# Fitting a minibinder to the loops of GrlR

The surface this binder covers is made of loops, where exposed aromatic and aliphatic side chains lie beside polar groups and open stretches of backbone. It belongs to GrlR from Propionispora, annotated as a negative regulator of type III secretion. The structures here are computed, and every effect on binding is a model's judgment of the interface rather than a measurement.

Target sequence: MSKSIWSFQFRTKNLSFGAGTAVLDGDQLIGGDASFYHVGKLSFENDAITGSVCVNKHGTGPSFFGAIHSYTLSLTGHRKEDQMTLSGYMVENPLLKITMELTKILDLE

Starting binder, 64 residues: SKLKQAFLDHFGSLQERIDEGYEQHARVLVDLIDDALDEHPKVKKELAEEFESLINQVDAKFGN

In silico complex, binder last:
Amino acid sequence: MSKSIWSFQFRTKNLSFGAGTAVLDGDQLIGGDASFYHVGKLSFENDAITGSVCVNKHGTGPSFFGAIHSYTLSLTGHRKEDQMTLSGYMVENPLLKITMELTKILDLE
Amino acid sequence: SKLKQAFLDHFGSLQERIDEGYEQHARVLVDLIDDALDEHPKVKKELAEEFESLINQVDAKFGN
Repeated sequence: MSKSIWSFQFRTKNLSFGAGTAVLDGDQLIGGDASFYHVGKLSFENDAITGSVCVNKHGTGPSFFGAIHSYTLSLTGHRKEDQMTLSGYMVENPLLKITMELTKILDLE
Repeated sequence: SKLKQAFLDHFGSLQERIDEGYEQHARVLVDLIDDALDEHPKVKKELAEEFESLINQVDAKFGN
């Protein structure tokens, strides 16, 4: 029922990279950037978040995690006001972990 | 080991980003791999020379 638009950016410990927009439609998170799009589902328990997001390459160039064109991120995190911070890893190869930070741009009617 | 091999696979991906000139991807991978290695100190020690060599290649090719 509720829909909102969010900006997102990925982070490592010391770097920020990637940037795009996503729609949160109920429990569905759908968005992307110039190289990748994602379709996922977030579960909210108070301010705690868990989720699963499938990421698919649609642009040219390599994936950050190798030659894989499609992978699943496992996400956990918290929301605070108009912000969500989600830590994720590729389920298929979980060594490398990144954080996704989202800021609400707009509530949709 | 499976863990050591998984890191070596990521070193290979990092090498590919370096060779093809994907500076942002390379620098992001260095940071991700470094953070992951900190959680696995035995493997970090075993792979220290290989990882340092890759870091040096990034710095040499892209500047810093």

Three target segments form the site: T12 to F17, P62 to A67, and N93 to K97. The binder's first helix reaches the latter two through residues including F7, H10 and R17. Its second helix lays V28 and L32 against hydrophobic side chains, while its D31 hydrogen-bonds to the target's T12 and N14. Each design below makes two substitutions in the parent sequence, meaning the best binder so far.

1. V28→I with A36→G is predicted to diminish binding sharply. In the parent, V28 rests against the target's F17 and F64, and A36 only grazes its L95 and L96. The variant has no reliable bound structure. Isoleucine may crowd the aromatic pair, or glycine may loosen the second helix.

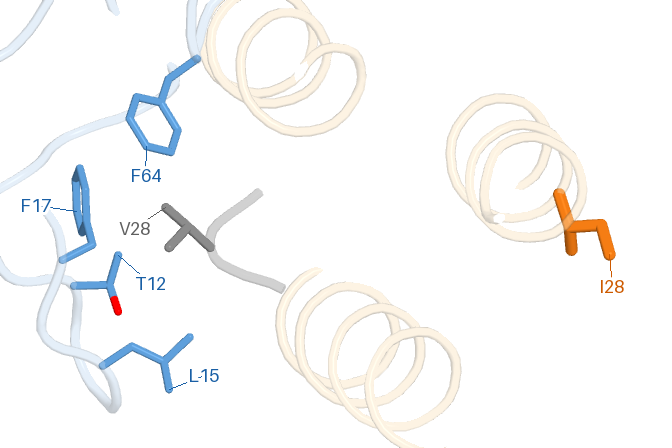
V28→I overlaid on the parent's pose near target T12, L15, F17 and F64, with the old side chain gray, the new one orange and the target's residues blue. In every panel, a dashed line is a polar contact in that particular model; only those that persist from model to model count as bonds in the text.

2. Pairing Q24→R with I33→M brings a large predicted drop in binding. Both original residues are marginal contacts, Q24 near the target's S16, F17 and G18, and I33 near its L96. The model cannot place the variant with confidence, and such light contacts do not explain why.

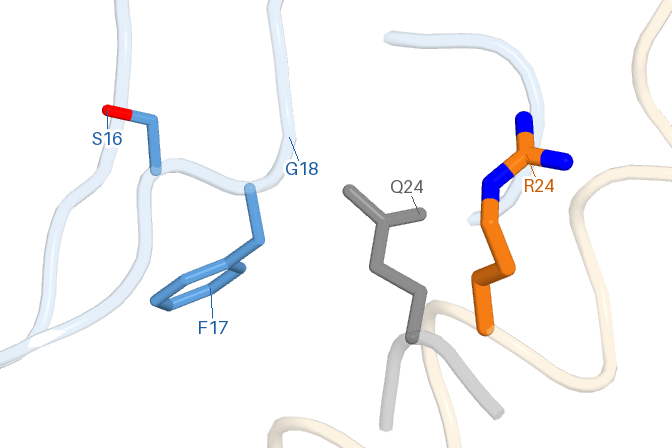
Q24→R beside target S16, F17 and G18.

3. F7→L and L32→F are predicted to diminish binding. Leucine at 7 keeps the contact with the target's L95. Phenylalanine at 32 still meets target T12, F65 and I98, but trades L96 for F17 and K97. The rigid ring may suit this hollow less well than leucine, though either substitution could be responsible.

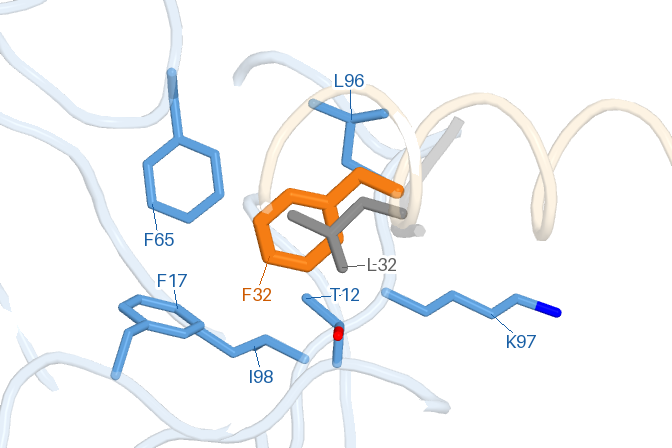
L32→F among target T12, F17, F65, L96, K97 and I98.

4. Predicted binding falls steeply with A6→M and L29→V, and no dependable pose emerges. The parent's A6 just brushes target L95, as L29 does target F64 and L96. Valine branches close to the backbone and favors helices less than leucine, so the cost might lie in the binder's own fold.

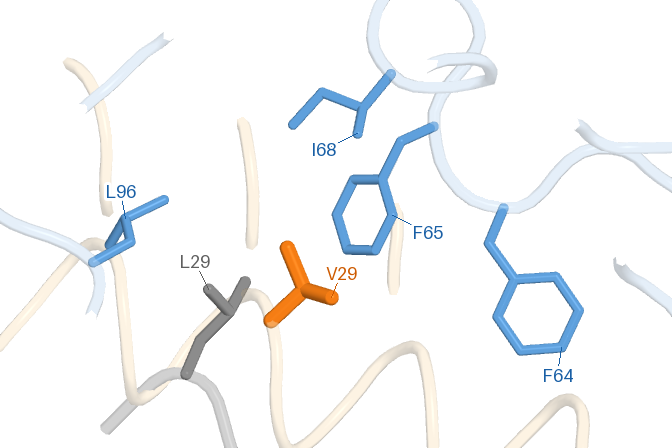
L29→V near target F64, F65, I68 and L96.

5. A6→L together with L32→V is also expected to diminish binding greatly. The parent's L32 reaches target T12, F65, L96 and I98, and a shorter valine could leave that space underfilled. With no trustworthy pose, that remains an inference, and the added bulk at 6, beside target L95, may matter too.

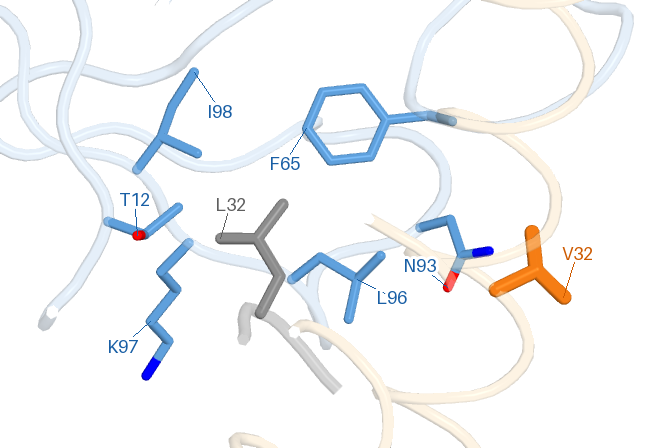
L32→V overlaid on the parent's pose, with target T12, F65, N93, L96, K97 and I98.

6. F7→M plus V28→F is predicted to diminish binding severely. The first removes a ring from beside target L95, and the second introduces one where valine fits against target F17 and F64. Crowding at 28 is plausible, but the model finds no convincing arrangement to inspect.

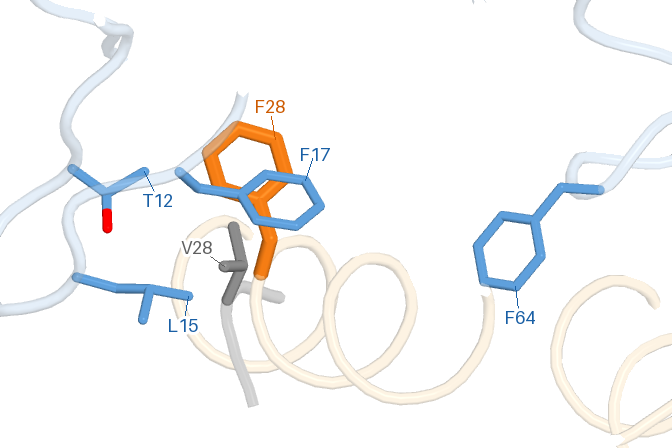
V28→F beside target T12, L15, F17 and F64.

7. R17→Y and R27→F are predicted to boost binding. Tyrosine keeps arginine's contacts, lying against target P62 and G66 and hydrogen-bonding to the backbone of S63 and G66. It may offer the same chemistry from a less flexible side chain. Position 27 skims target L15 before and after, and the binder's L3 leaves target L95. The contacts do not settle which substitution helps, and both pass into the new parent sequence.

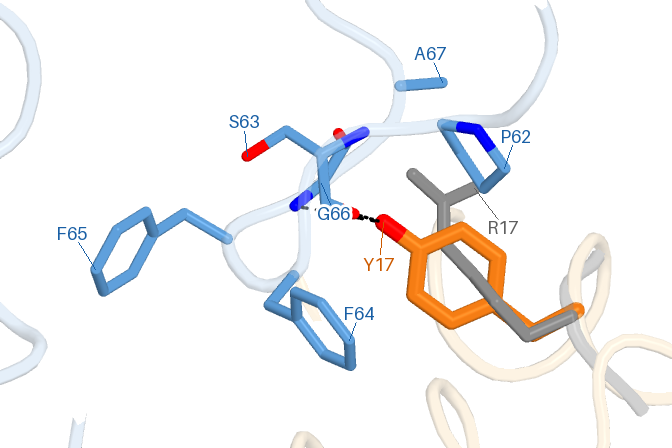
R17→Y against the target loop from P62 to A67.

8. With Q24→M and V28→E, the prediction is diminished binding. Residue 24 moves from target F64 to L15. Glutamate at 28 abandons target F17 and F64 to hydrogen-bond with the T12 to L15 stretch, while the binder's Y17 loses its hold on target P62 and its bond to G66. The new polar contacts apparently fail to repay the lost hydrophobic packing.

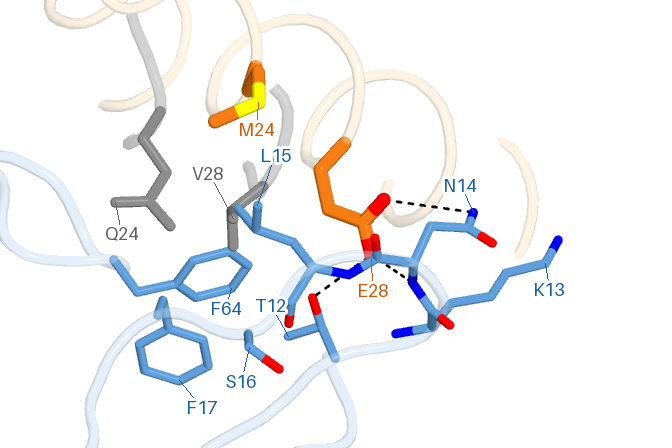
V28→E and Q24→M with target T12 to F17 and F64.

9. Combining H10→K and Y17→F is predicted to diminish binding drastically, leaving no credible pose. The parent's H10 hydrogen-bonds to target N93 and lies against L95 and L96, a fit that flexible lysine may not reproduce. Phenylalanine at 17 lacks the hydroxyl that can bond to the backbone of target S63 and G66. Either loss could matter.

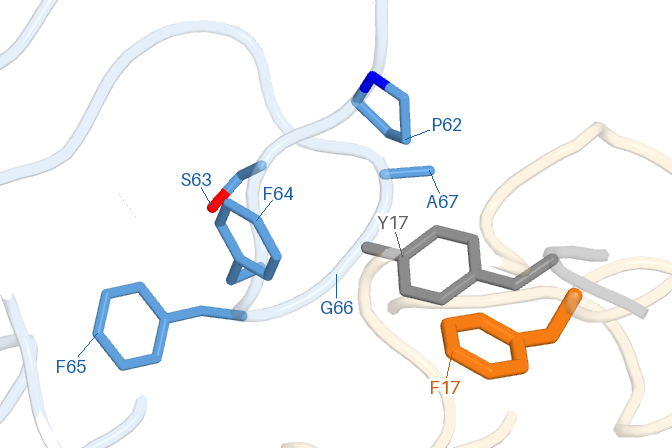
Y17→F overlaid on the parent's pose beside target P62 to A67.

10. F7→R and Q24→M leave predicted binding about the same. Arginine still leans on target L95, presumably through its aliphatic stem, and methionine adds target L15 to the existing F64 contact. The binder's D38 gains a salt bridge with target K13 as its H10 loses the bond to target N93. The parent stays, and this tolerance of methionine points toward V28→E as the likelier problem in design 8.

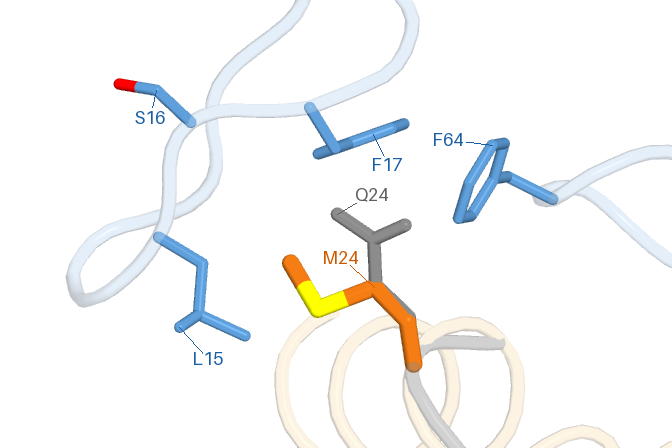
Q24→M near target L15, S16, F17 and F64.

11. A heavy loss of binding is predicted for H25→M with V28→F. Methionine keeps histidine's contacts with target P62 and F64 and adds F17, but gives up the hydrogen bond to the P62 backbone. The ring at 28 spreads onto target F10, R11, T12 and L15, while the binder's Q24 and L32 lose target F64 and F65, respectively. The extra bulk may be pushing its neighbors out of place.

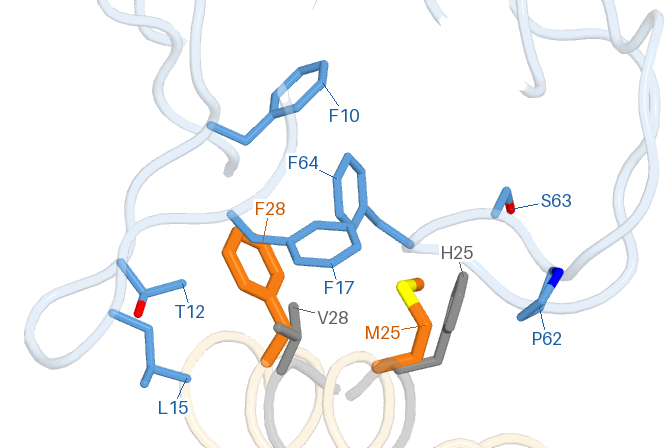
V28→F and H25→M with target F10, T12, L15, F17, P62, S63 and F64.

12. Y17→W with D31→Q has little predicted effect on binding. Tryptophan extends to target A67 and keeps the bond to the S63 backbone, though not to G66. Glutamine touches target T12 and L15 but drops aspartate's hydrogen bonds to T12 and N14. A new bond from the binder's D35 to the target's K13 backbone may compensate. Neither substitution is kept.

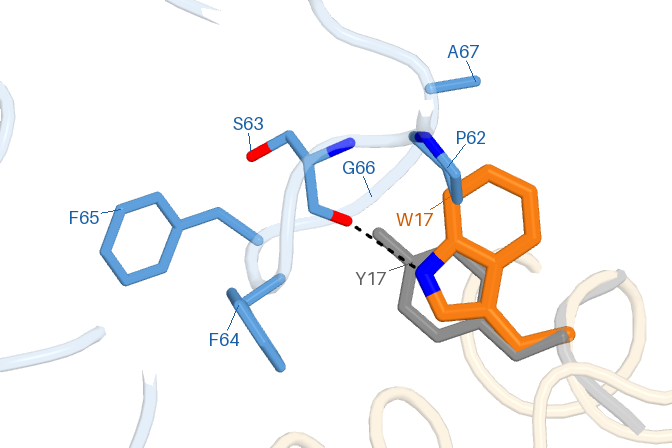
Y17→W along target P62 to A67.

13. V28→F and L29→K are expected to diminish binding strongly, and the model settles on no clear pose. Besides again enlarging the residue facing target F17 and F64, this design puts a charge where leucine lightly touches target F64 and L96. Both changes could disturb this hydrophobic patch.

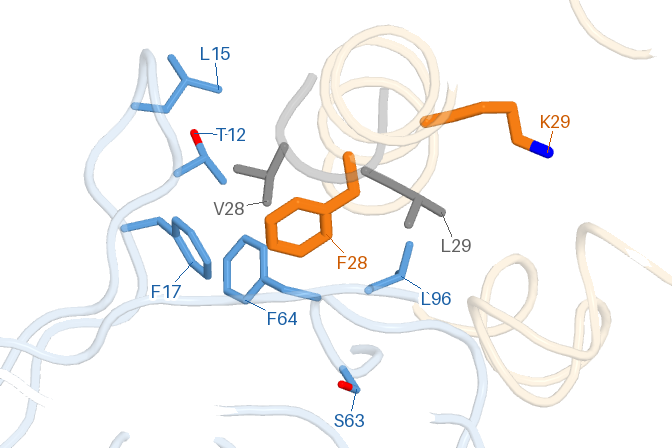
V28→F and L29→K overlaid on the parent's pose, with target T12, L15, F17, S63, F64 and L96.

14. Predicted binding holds roughly steady with E16→L and Y17→W. Residue 16 only glances off target A67 in either form. Tryptophan covers target P62, G66 and A67 without tyrosine's backbone hydrogen bonds, suggesting that a broader ring can make up for them. The parent is unchanged.

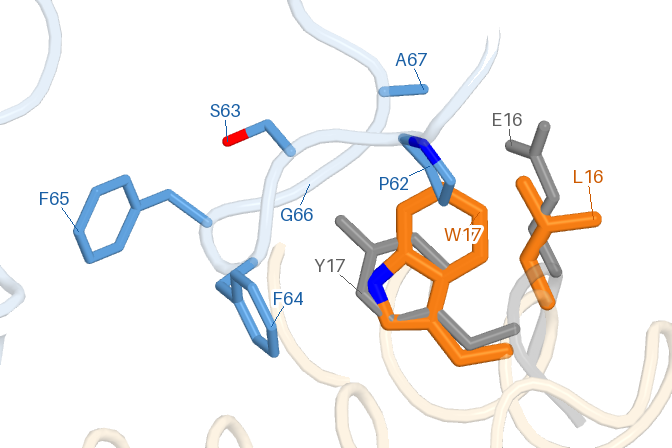
Y17→W and E16→L beside target P62 to A67.

15. Q24→M alongside L32→I is predicted to diminish binding. Both positions keep their partners, target F64 for 24 and target T12, F65 and L96 for 32, so those contacts do not explain the decline. Since methionine was tolerated in design 10, isoleucine's different branching and weaker preference for helices are the more likely causes.

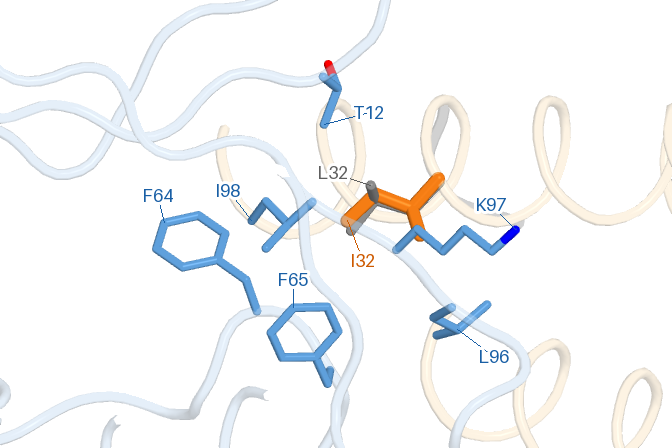
L32→I among target T12, F64, F65, L96, K97 and I98.

16. F27→R and I33→L are predicted to boost binding substantially. Position 27 returns to its original arginine, still only skimming target L15. Leucine at 33 packs against target L96, which isoleucine hardly reached. The binder's Q24 also gains a bond to the target's S16 backbone, although its Y17 stops packing against target G66. Leucine's shape may close a gap, but the two substitutions are not tested separately. This design becomes the parent sequence.

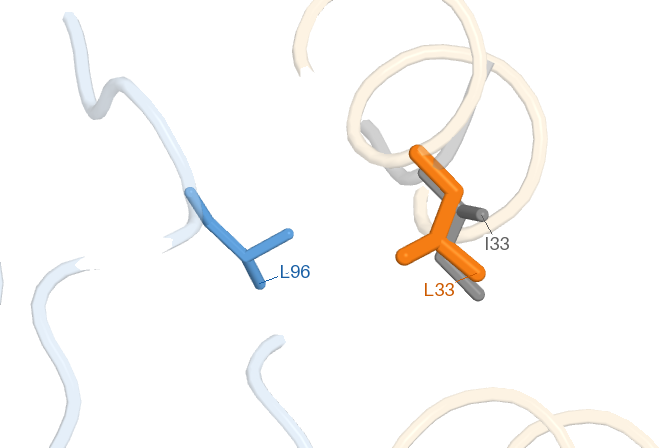
I33→L next to target L96.

17. For V28→T with D34→F, the model predicts greatly diminished binding. Threonine keeps target F17 and F64 but loses L15, and brings a hydroxyl into a nonpolar setting. Phenylalanine at 34 forfeits aspartate's salt bridge with target K13 and finds no stable partner. Each substitution seems to give up chemistry that matched its surroundings.

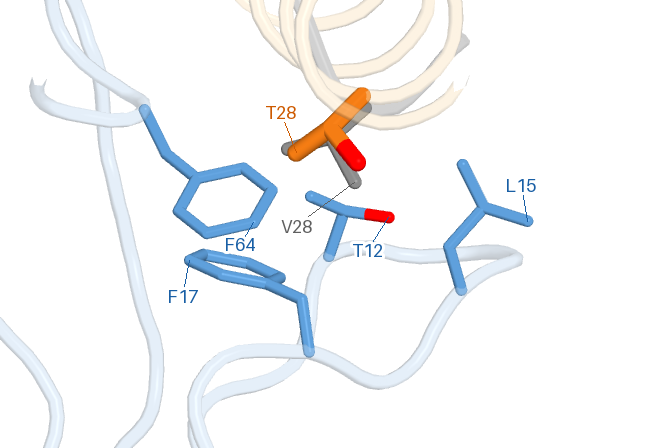
V28→T facing target T12, L15, F17 and F64.

18. Y22→V and D31→L are predicted to diminish binding by a wide margin, with no well-defined complex. The parent's Y22, in the loop between the helices, rests on target P62, which valine may not reach. Leucine at 31 cannot make aspartate's side-chain hydrogen bonds to target T12 and N14.

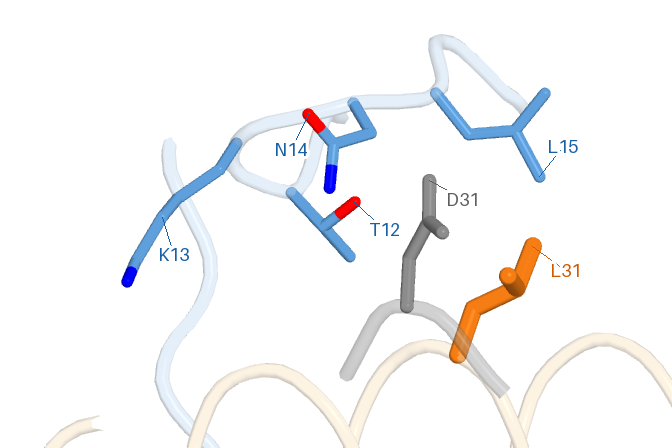
D31→L beside target T12, K13, N14 and L15.

The best overall is design 16, with a confidently modelled interface and far better predicted binding than the starting binder. Because position 27 reverts, it differs from the start only by R17→Y and I33→L.

Final sequence: SKLKQAFLDHFGSLQEYIDEGYEQHARVLVDLLDDALDEHPKVKKELAEEFESLINQVDAKFGN

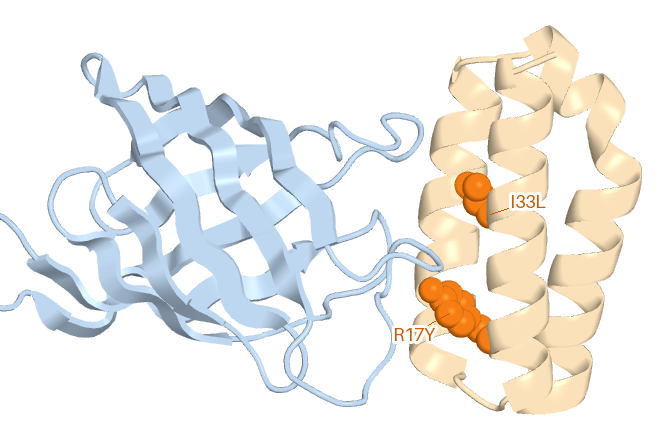
The final complex, with the target pale blue, the binder pale orange and the side chains that differ from the start as orange spheres.

What does this target want? The predictions favor a closely fitted hydrophobic core on the binder's second helix: valine at 28 against target L15, F17 and F64, leucine at 32 against target T12, F65 and L96, and leucine at 33 against target L96. Every design that replaces V28 or L32 fares worse, though always with a second substitution present.

Along the target's P62 to A67 loop, they favor a ring with a hydrogen-bond donor at binder position 17, either tyrosine or tryptophan, with the binder's Y22 and H25 covering target P62. The binder's H10 suits target N93, L95 and L96, while positions 7 and 16 appear more forgiving. Beside target T12 to N14, the favored chemistry is polar, with aspartate or perhaps glutamine at binder position 31, and aspartates at 34 and 35 pairing with target K13.

The modelled results argue against bulky or polar side chains at 28, reshaping the leucines at 29 and 32, and making the polar edge at 31 and 34 hydrophobic.